The antibody Fv studied here covered a mixed surface of L-threonylcarbamoyladenylate synthase from Candidatus Saccharibacteria, made up of part of a helix, several loops rich in basic residues, and neighbouring strands.

Target sequence: MPQLFTSVNNDELINILNGGGIGVLPTDTVYGLVARAADPAVIQKMYDTKKRASQPGTLIASSINDLAKLGLDSNQLSLAAKFWPGQISVVVNADNVATYLKQTRDNLAVRIPDDPSLSRLLAQTGPLMTTSANVPGRPISSTITEAKAYFGDKVDFYVDGGTITNNQPSTIIGLDEHANIIIFRRGAVDIDRLFTK

Starting Fv: VH: EVQLQQSGPELVKPGASVKISCKASGYTFDDSIINWVKQSHGKNLEWIGLINQIFSQTRYNQKFKGKATLTVDKSSRTAYMELLSLTSEDSAVYYCARIGLEDEDPFVWGAGTTVTVSS VL: DIQMTQTTSSLSASLGDRVTISCRASQDIKDFLHWYQQKPDGTVNLLIFYADYLQSGVPSRFSGSGSGTDYSLTISNLEQEDIATYFCQQIRRVPLTFGGGTKLEIK

A model of the two together, with the target as the first chain:
């Protein structure tokens, strides 16, 4: 039976994640299905549970250094730092990242979330791989009740952060060789408005 | 609404090459993967490979390595498949498709491109 | 490579019938399976994604079921417009293989 929590600020939750558990928790954007990035078997279990075979999720972390330790390009991470903490994911070269994380891609979307409680969790678990809490092609969960309808007993925990009425995932961008922004997915942050003055 | 527009039918001689295009329309950066599929005379569908339109990353069915080459023109957002050293076995309808590999991915198939290899 | 088998290549049924089309994978595909309908003109439409999720706009008489290695597509009230060939595809592992198809005809 999955354990139910009411906050990401909980030592038992950290122990479940560090022990290889997967589950659903609220982020600063949407409810996410998450797993600790360091464990190949746990990442595969998460991708199977999400129904995601070919494309990776988004890594979240408490620091750029934690992302760099996974093999992500440090120069690109430094360029991306100006967007973080925030609701913008940046695609970073992942040539040196293990295949189980990136599936068919040579890059990964990464983010440092704007959520102090989640950042404290991430400091103790290390980076988490995330996806939206849904089956692809169906709506992103706004409540834990909806998330339980998708995942049932296939996960180890649910963190009830209430109803999230803004169902916009992070905006995903890349940076070209001249540091110009390439928009890959429009989401919670309107990139056009940030730079149109 | 996302649509995949494929180039028209091709009549080619054995030993030649042909290059088929697939242009995505509609505004989205959420799904960058174009799949290519072969169908011989309304029979079995065979997955040829995929290409990421944004990053130019490819994966091939081993059966089609050396036969098919997948590329993309990022400025026109057009995917291409080139078939080399054509034989009569390459006569088929070729589809490009998006097959729901990401969260808000439309499922859409092109109308197909008929390739006829004839002397 | 994961092989997908549709042992019934052709199927005849009457209007109003319940029809079941089977698809078997050579290994566990964890419900990573799509069902497609190909009309006689060659048009390919998704019916069911991830084994049992009905695509938007597809009539509710279509349903998917199964798990592990054995999957089925069911048409619960066959209509004339359902004349087509039905394919399964696994998306668990590259190469993303298709079943051989089941051609459905109305008696």
């Amino acid at each position: 039976m999955p354990q139910l929590f009411t906050s990401v600020n909980n030592d038992e939750l950290i122990n479940i994640l560090n022990g290889g558990g997967i589950g659903v928790l609220p982020t600063d954007t949407v409810y996410g299905l998450v797993a600790r990035a360091a464990d190949p078997a746990v990442i595969q279990k998460m991708y199977d549970t999400k129904k995601r075979a070919s494309q990776p999720g988004t890594l979240i972390a408490s620091s750029i250094n934690d992302l760099a330790k996974l093999g992500l390009d440090s120069n690109q991470l430094s360029l991306a730092a100006k967007f973080w903490p925030g609701q913008i994911s940046v695609v970073v070269n992942a040539d040196n990242v293990a295949t189980y994380l990136k599936q068919t891609r040579d890059n990964l979307a990464v983010r440092i979330p704007d959520d102090p409680s989640l950042s404290r969790l991430l400091a103790q678990t290390g980076p988490l791989m995330t996806t939206s809490a849904n089956v692809p092609g169906r709506p992103i969960s706004s409540t834990i009740t909806e998330a339980k309808a998708y995942f049932g007993d296939k996960v180890d925990f649910y963190v009830d952060g209430g109803t999230i009425t803004n169902n916009q995932p992070s905006t995903i961008i890349g940076l070209d060789e001249h540091a110009n922004i390439i928009i890959f997915r429009r989401g919670a942050v309107d990139i056009d408005r940030l730079f149109t003055k | 609404e996302v649509q995949l527009q494929q180039s028209g039918p091709e009549l080619v001689k054995p030993g030649a090459s042909v290059k088929i295009s697939c242009k995505a329309s509609g505004y989205t950066f959420d799904d960058s993967i174009i799949n290519w599929v072969k169908q011989s005379h309304g029979k079995n569908l065979e997955w040829i490979g995929l290409i990421n339109q944004i990053f130019s990353q490819t994966r091939y069915n081993q059966k089609f390595k050396g036969k098919a080459t997948l590329t993309v023109d990022k400025s026109s957002r057009t995917a291409y498949m080139e078939l080399l050293s054509l034989t009569s076995e390459d006569s088929a309808v070729y589809y490009c498709a998006r097959i729901g590999l990401e969260d808000e991915d439309p499922f859409v198939w092109g109308a197909g491109t008929t390739v006829t290899v004839s002397s | 490579d994961i092989q997908m088998t549709q042992t019934t290549s052709s199927l005849s049924a009457s209007l109003g019938d319940r029809v079941t089309i089977s698809c078997r994978a050579s290994q566990d595909i964890k419900d990573f399976l799509h069902w497609y309908q190909q009309k006689p003109d060659g048009t390919v439409n998704l019916l069911i994604f991830y084994a049992d999720y009905l695509q938007s706009g597809v009539p509710s008489r279509f349903s998917g079921s199964g798990s592990g290695t054995d999957y089925s597509l069911t048409i619960s009230n066959l209509e004339q417009e359902d004349i087509a060939t039905y394919f399964c595809q696994q998306i668990r592992r590259v190469p993303l293989t298709f079943g051989g198809g089941t051609k459905l005809e109305i008696k």

All structures and binding outcomes were computational predictions, and none was measured. The prefixes H: and L: mark the antibody's heavy and light chains, and target residues have no prefix. Numbering is sequential along each chain, not by an antibody scheme.

## Trial 1

H:D30S+L:D31E ranked higher than the starting design, and both mutations were kept. In CDR-H1, H:D30 had made no steady contact, whereas serine lightly touched F184 and R185, and the adjacent H:D31 gained a salt bridge to R105. In CDR-L1, the longer glutamate preserved the salt bridge to K51. Either mutation could have supplied the gain.

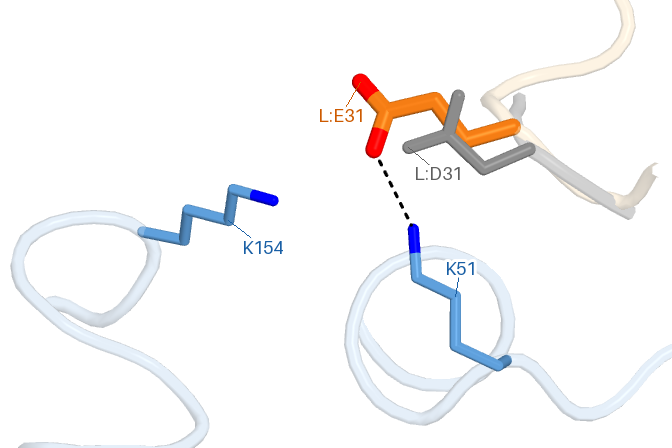
L:D31E near K51 and K154, with the old side chain in gray, the new one in orange and target residues in blue. Throughout, dashed lines are the polar contacts of just the one model drawn; the discussion ignores those that don't recur across predictions.

## Trial 2

The CDR-L3 pair L:R92Y+L:L96Y raised predicted affinity and was carried forward. L:R92 had formed a salt bridge with D48 in the target helix, while tyrosine both hydrogen-bonded to D48 and lay against it. L:Y96 just reached S54, where leucine had made no lasting contact. The rings may have covered this surface better, though their contributions were not separated.

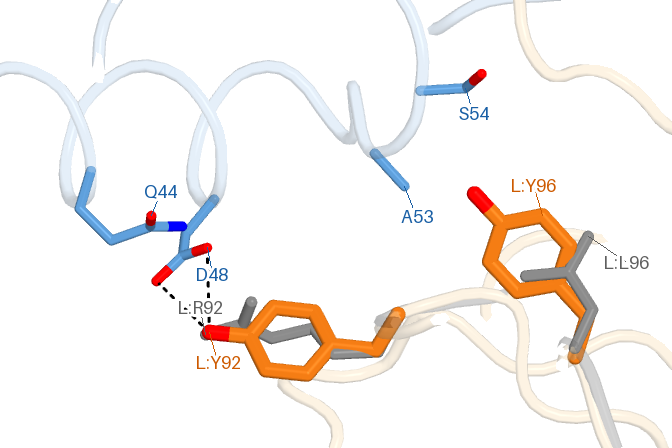
L:R92Y+L:L96Y with Q44, D48, A53 and S54.

## Trial 3

L:Y96F left the ranking about the same and was not adopted. Phenylalanine grazed S54 just as tyrosine had, suggesting that the hydroxyl added little at this peripheral position.

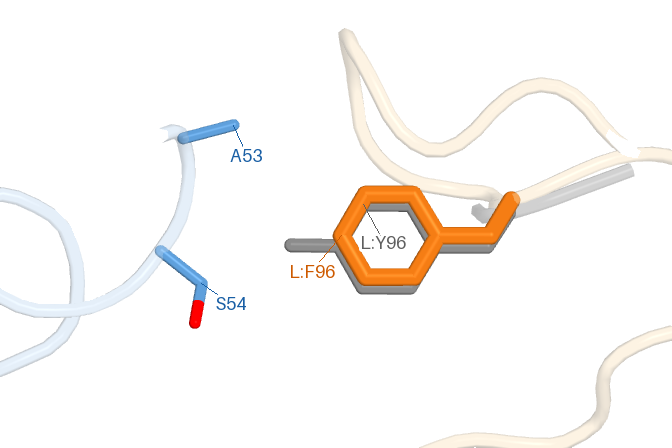
L:Y96F beside A53 and S54.

## Trial 4

With H:N52E+L:E31D, the design came out behind in the prediction and was set aside. In CDR-H2, position 52 exchanged a hydrogen bond to Q55 for a salt bridge to R105. L:E31 had bridged both K51 and K154, but the shorter aspartate reached only K51. The lost hydrogen bond, the reduced reach or both may have outweighed the new charge pair.

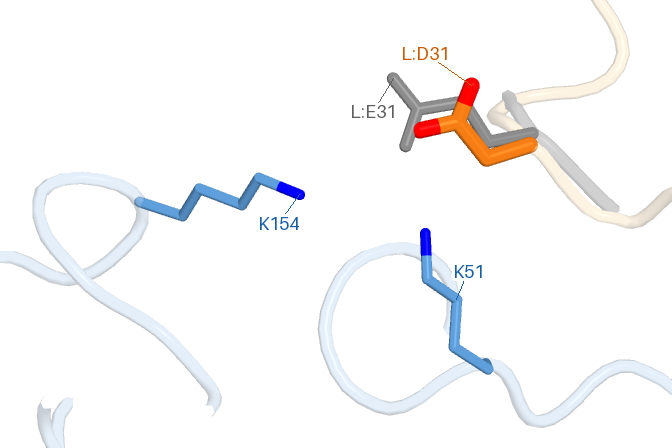
L:E31D with K51 and K154.

## Trial 5

Predicted affinity was essentially unchanged by L:L54P in CDR-L2, so leucine stayed. Both residues hydrogen-bonded to R138 through their backbone, which probably explains why the side chain mattered little.

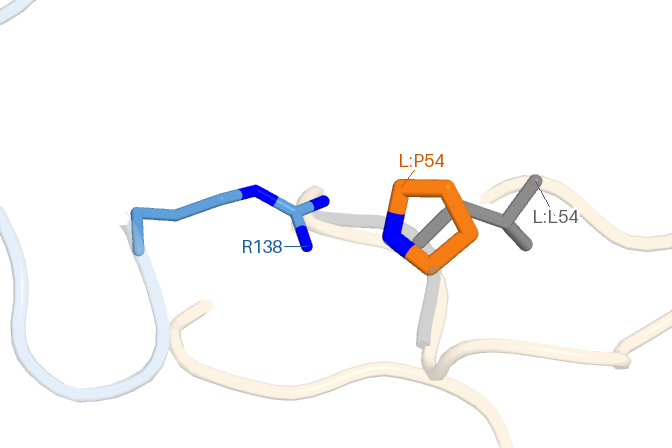
L:L54P next to R138.

## Trial 6

H:F55I made the design less likely to bind, by the model, and was dropped. The CDR-H2 phenylalanine had rested against V91, R105 and F184, whereas isoleucine retained only F184. Nearby, H:Q57 moved its hydrogen bond from D106 to the T104 backbone. A smaller, branched side chain apparently could not span the patch that the ring had covered.

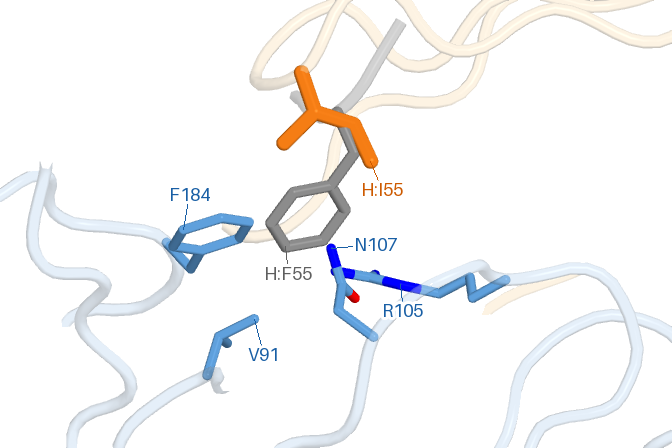
H:F55I among V91, R105, N107 and F184.

## Trial 7

L:F32S ranked lower than the best design so far and was not kept. This CDR-L1 ring had nestled against D48, K51, R52 and A53, where the target helix runs into a loop. Serine only brushed K51, and the backbone hydrogen bond from L:L54 to R138 disappeared. Although lysine and arginine end in charges, their aliphatic stems offer a packing surface, which serine was probably too small to use.

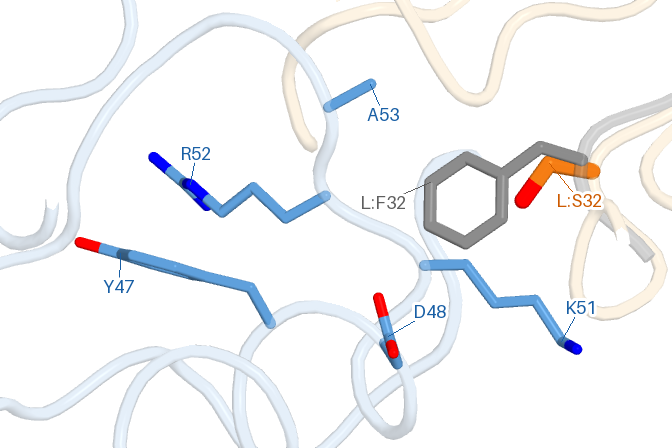
L:F32S with Y47, D48, K51, R52 and A53.

## Trial 8

The CDR-L2 mutation L:Y50L came out roughly level in the prediction, and tyrosine was retained. It had hydrogen-bonded to the K51 backbone and leaned on K51 and P136. Leucine kept only the side-chain contact with K51, and the framework residue L:F49 lost touch with R138. The contacts did not explain why these losses cost so little.

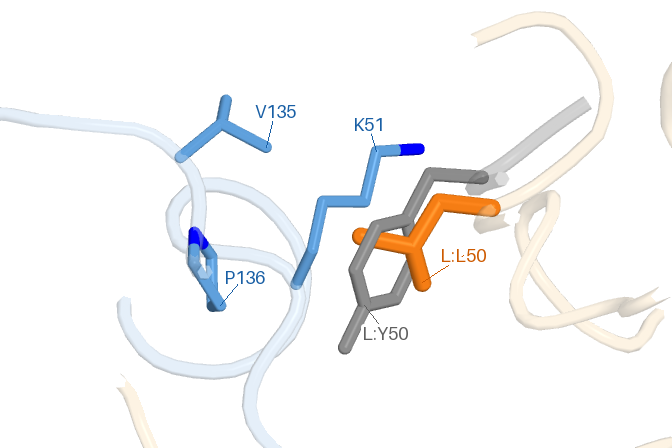
L:Y50L near K51, V135 and P136.

## Trial 9

Predicted affinity fell with H:F55V, which was discarded. Like isoleucine, valine still met F184 but no longer reached V91 or R105, while the hydrogen bond of H:Q57 shifted to the D106 backbone. Together, the two substitutions suggested that this site needed the breadth of a ring as well as hydrophobicity.

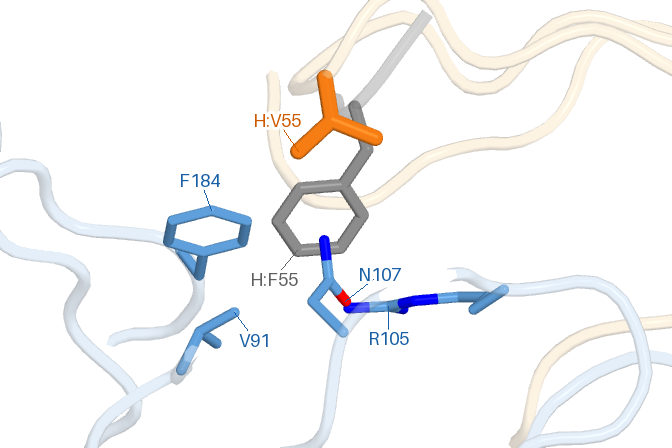
H:F55V with V91, R105, N107 and F184.

## Trial 10

H:I33L in CDR-H1 came out ahead in the prediction and became the best design so far. Both isomers sat against Q55, so the differences lay elsewhere. H:F29 gained contacts with V91, R105 and I172, while H:L101 lost S54, and L:F49 and L:L54 lost R138. Moving the side-chain branch away from the backbone may have let CDR-H1 settle further onto the hydrophobic strand surface.

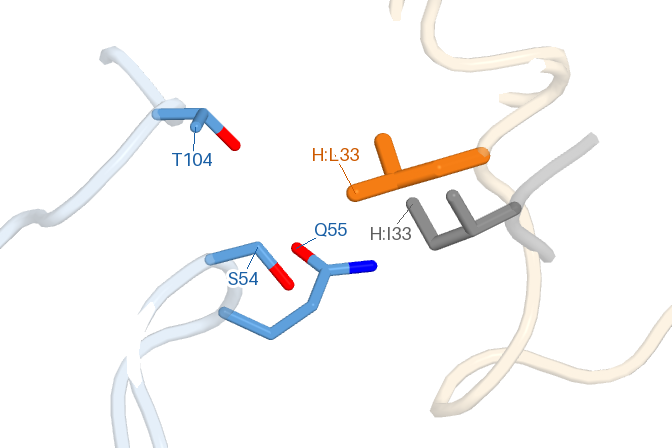
H:I33L near S54, Q55 and T104.

## Trial 11

L:F32S+L:R93K ranked far lower, and neither mutation was kept. Serine made no stable contact in the site that L:F32 had filled, and lysine in CDR-L3 lost the arginine's marginal contact with Q44. L:Y53 picked up R138, but H:F29 withdrew from V91, R105 and I172. Since L:F32S had already been unfavorable alone, the missing ring was the likelier main cause.

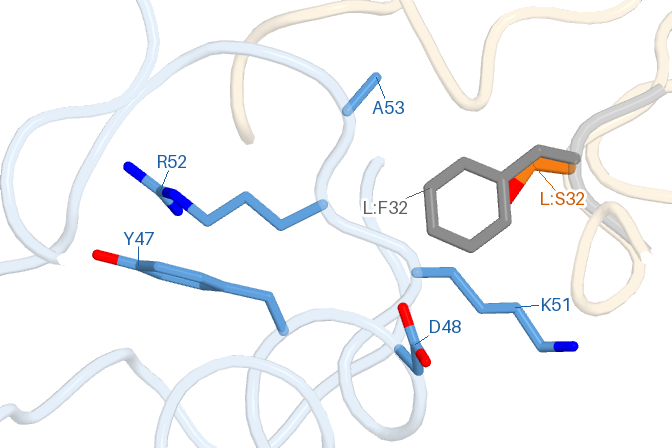
L:F32S beside Y47, D48, K51, R52 and A53.

## Trial 12

H:D103E in CDR-H3 was about as likely to bind as the best design so far, by the model, and was not taken forward. Aspartate had formed a salt bridge with R52 and a backbone-to-backbone hydrogen bond with G137. Glutamate paired with R185 instead, and H:E102 also lost its bridge to R52. This basic region seemed able to accommodate an acid in more than one way.

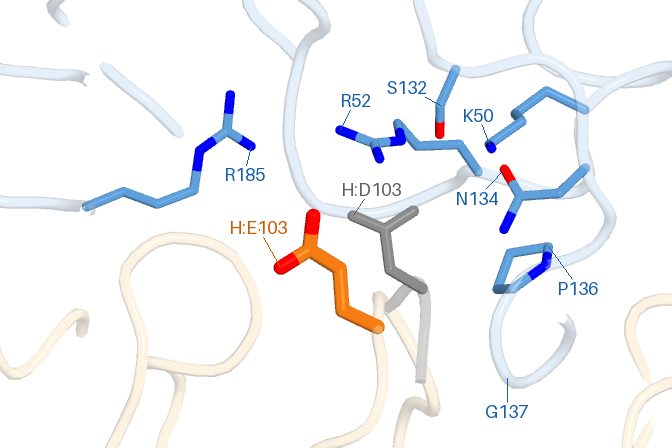
H:D103E with surrounding residues including R52, G137 and R185.

## Trial 13

Predicted affinity dropped sharply with L:F32L, so phenylalanine remained. Leucine held on to K51 but gave up D48, R52 and A53, and H:F29 again left V91, R105 and I172. Salt bridges gained from H:D31 to R105 and from L:E31 to K154 did not make up the difference. As with serine, the loss of a broad, flat ring was the probable cause.

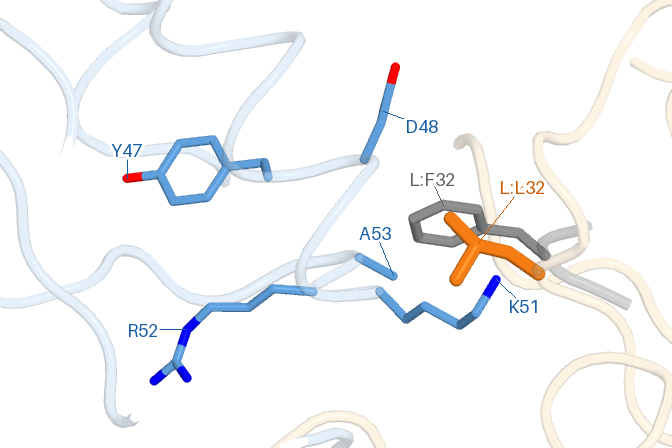
L:F32L among Y47, D48, K51, R52 and A53.

## Trial 14

H:S32N+L:Y53F was less likely to bind, by the model, and was rejected. In CDR-H1, serine had hydrogen-bonded to Q55, which asparagine merely skimmed. In CDR-L2, phenylalanine preserved the tyrosine's contact with V135. Contacts with R138 returned and H:E104 bonded to the I140 backbone, but H:F29 lost V91, R105 and I172. Disruption of CDR-H1 was a plausible explanation, although neither mutation was tested alone.

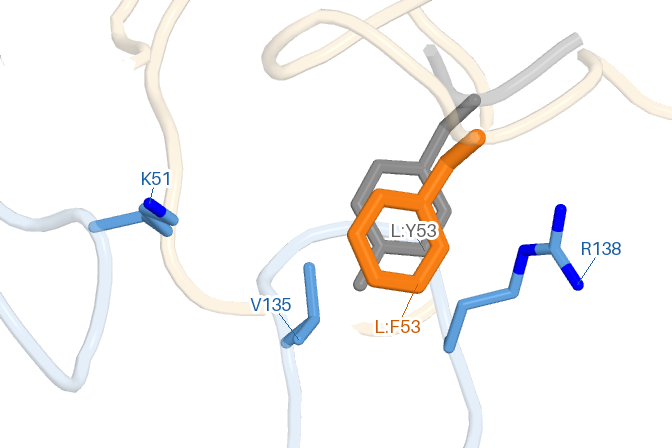
L:Y53F near K51, V135 and R138.

## Trial 15

The combination H:L33I+L:Y53H ranked lower and was not retained. Isoleucine still contacted Q55, and histidine still contacted V135. H:L101 regained S54, while H:S32 lost its hydrogen bond to Q55 and H:F29 lost V91 and R105. This partly reversed the rearrangement of trial 10, consistent with a preference for leucine, but histidine may also have contributed.

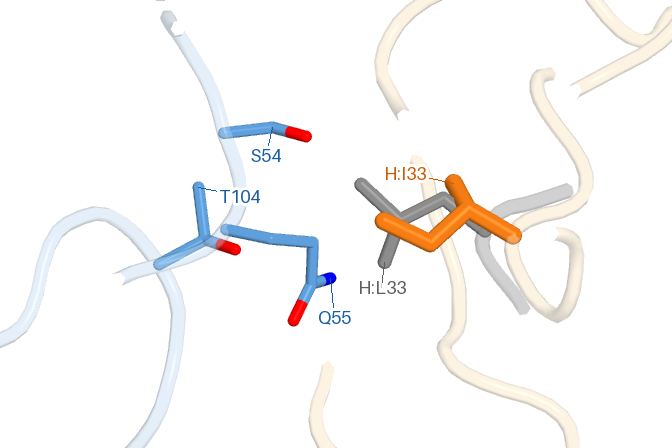
H:L33I with S54, Q55 and T104.

## Trial 16

L:F32S+L:Y92R fell far behind in the prediction and was discarded. Serine again made no steady contact, and arginine restored the original salt bridge to D48 in place of the tyrosine's hydrogen bond and packing. Both rings that had lain against D48 were thus removed, and the charge pair apparently could not substitute for them.

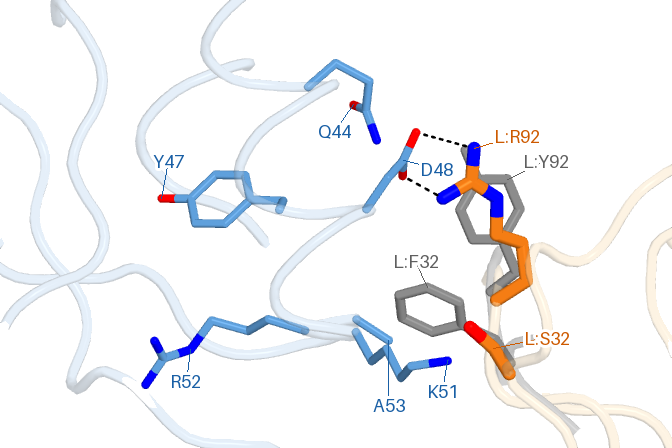
L:F32S+L:Y92R with Q44, D48, K51, R52 and A53.

## Trial 17

H:N52L was far less likely to bind, by the model, and was not kept. In this background, asparagine had only faint contacts with Q55 and R105. Leucine pressed against R105, while H:F29 lost V91, R105 and I172. The bulkier group may have displaced the neighbouring CDR-H1 loop. The earlier glutamate variant had also engaged R105 and ranked lower, albeit alongside another mutation.

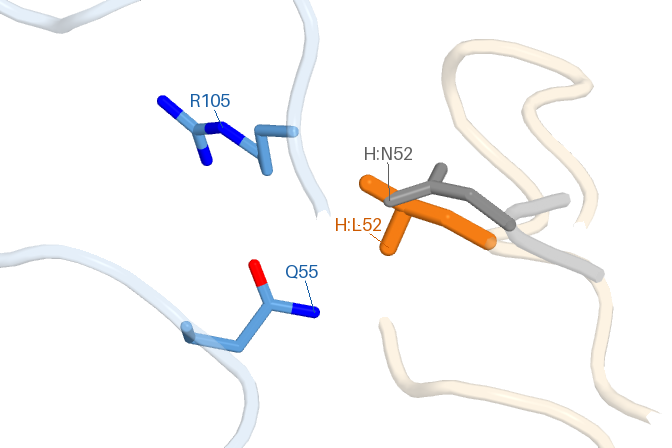
H:N52L beside Q55 and R105.

## Final design and target preferences

The best design overall was that of trial 10, carrying H:D30S+H:I33L+L:D31E+L:R92Y+L:L96Y. It ranked far higher than the start, and its interface was predicted with confidence.

Final Fv: VH: EVQLQQSGPELVKPGASVKISCKASGYTFSDSLINWVKQSHGKNLEWIGLINQIFSQTRYNQKFKGKATLTVDKSSRTAYMELLSLTSEDSAVYYCARIGLEDEDPFVWGAGTTVTVSS VL: DIQMTQTTSSLSASLGDRVTISCRASQDIKEFLHWYQQKPDGTVNLLIFYADYLQSGVPSRFSGSGSGTDYSLTISNLEQEDIATYFCQQIYRVPYTFGGGTKLEIK

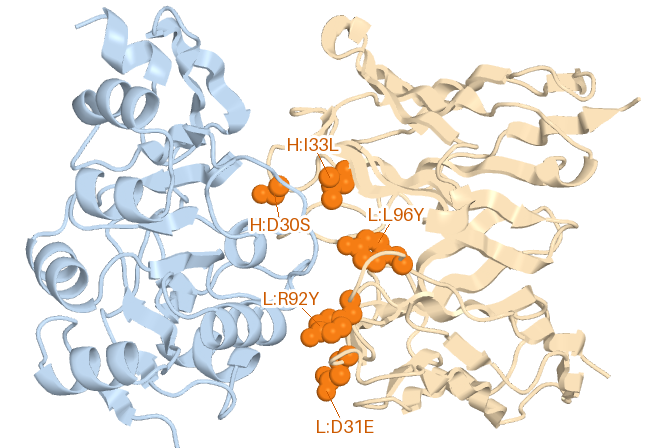
The whole final complex, with the target in pale blue, the binder in pale orange and side chains that differ from the start as orange spheres.

The predictions favored aromatic rings on two patches: L:F32 against D48, K51, R52 and A53, and H:F55 against V91, R105, N107 and F184. H:F29 extended the second patch to I172, aided by leucine at H:33, and it lost ground in most of the later, lower-ranking variants. Around these rings, the favored design had small polar residues at H:32 and H:52 near Q55, tyrosine at L:92 against D48, and acids at L:31, H:102 and H:103 facing K51 and R52. Of these, the support for H:S32, L:E31 and L:Y92 came only from paired mutations.

The model tolerated L:Y96F, L:L54P, L:Y50L and H:D103E without rewarding them. It disfavored replacing L:F32 or H:F55 with smaller, nonaromatic side chains, placing leucine at H:52, and relying on added salt bridges to compensate for lost packing.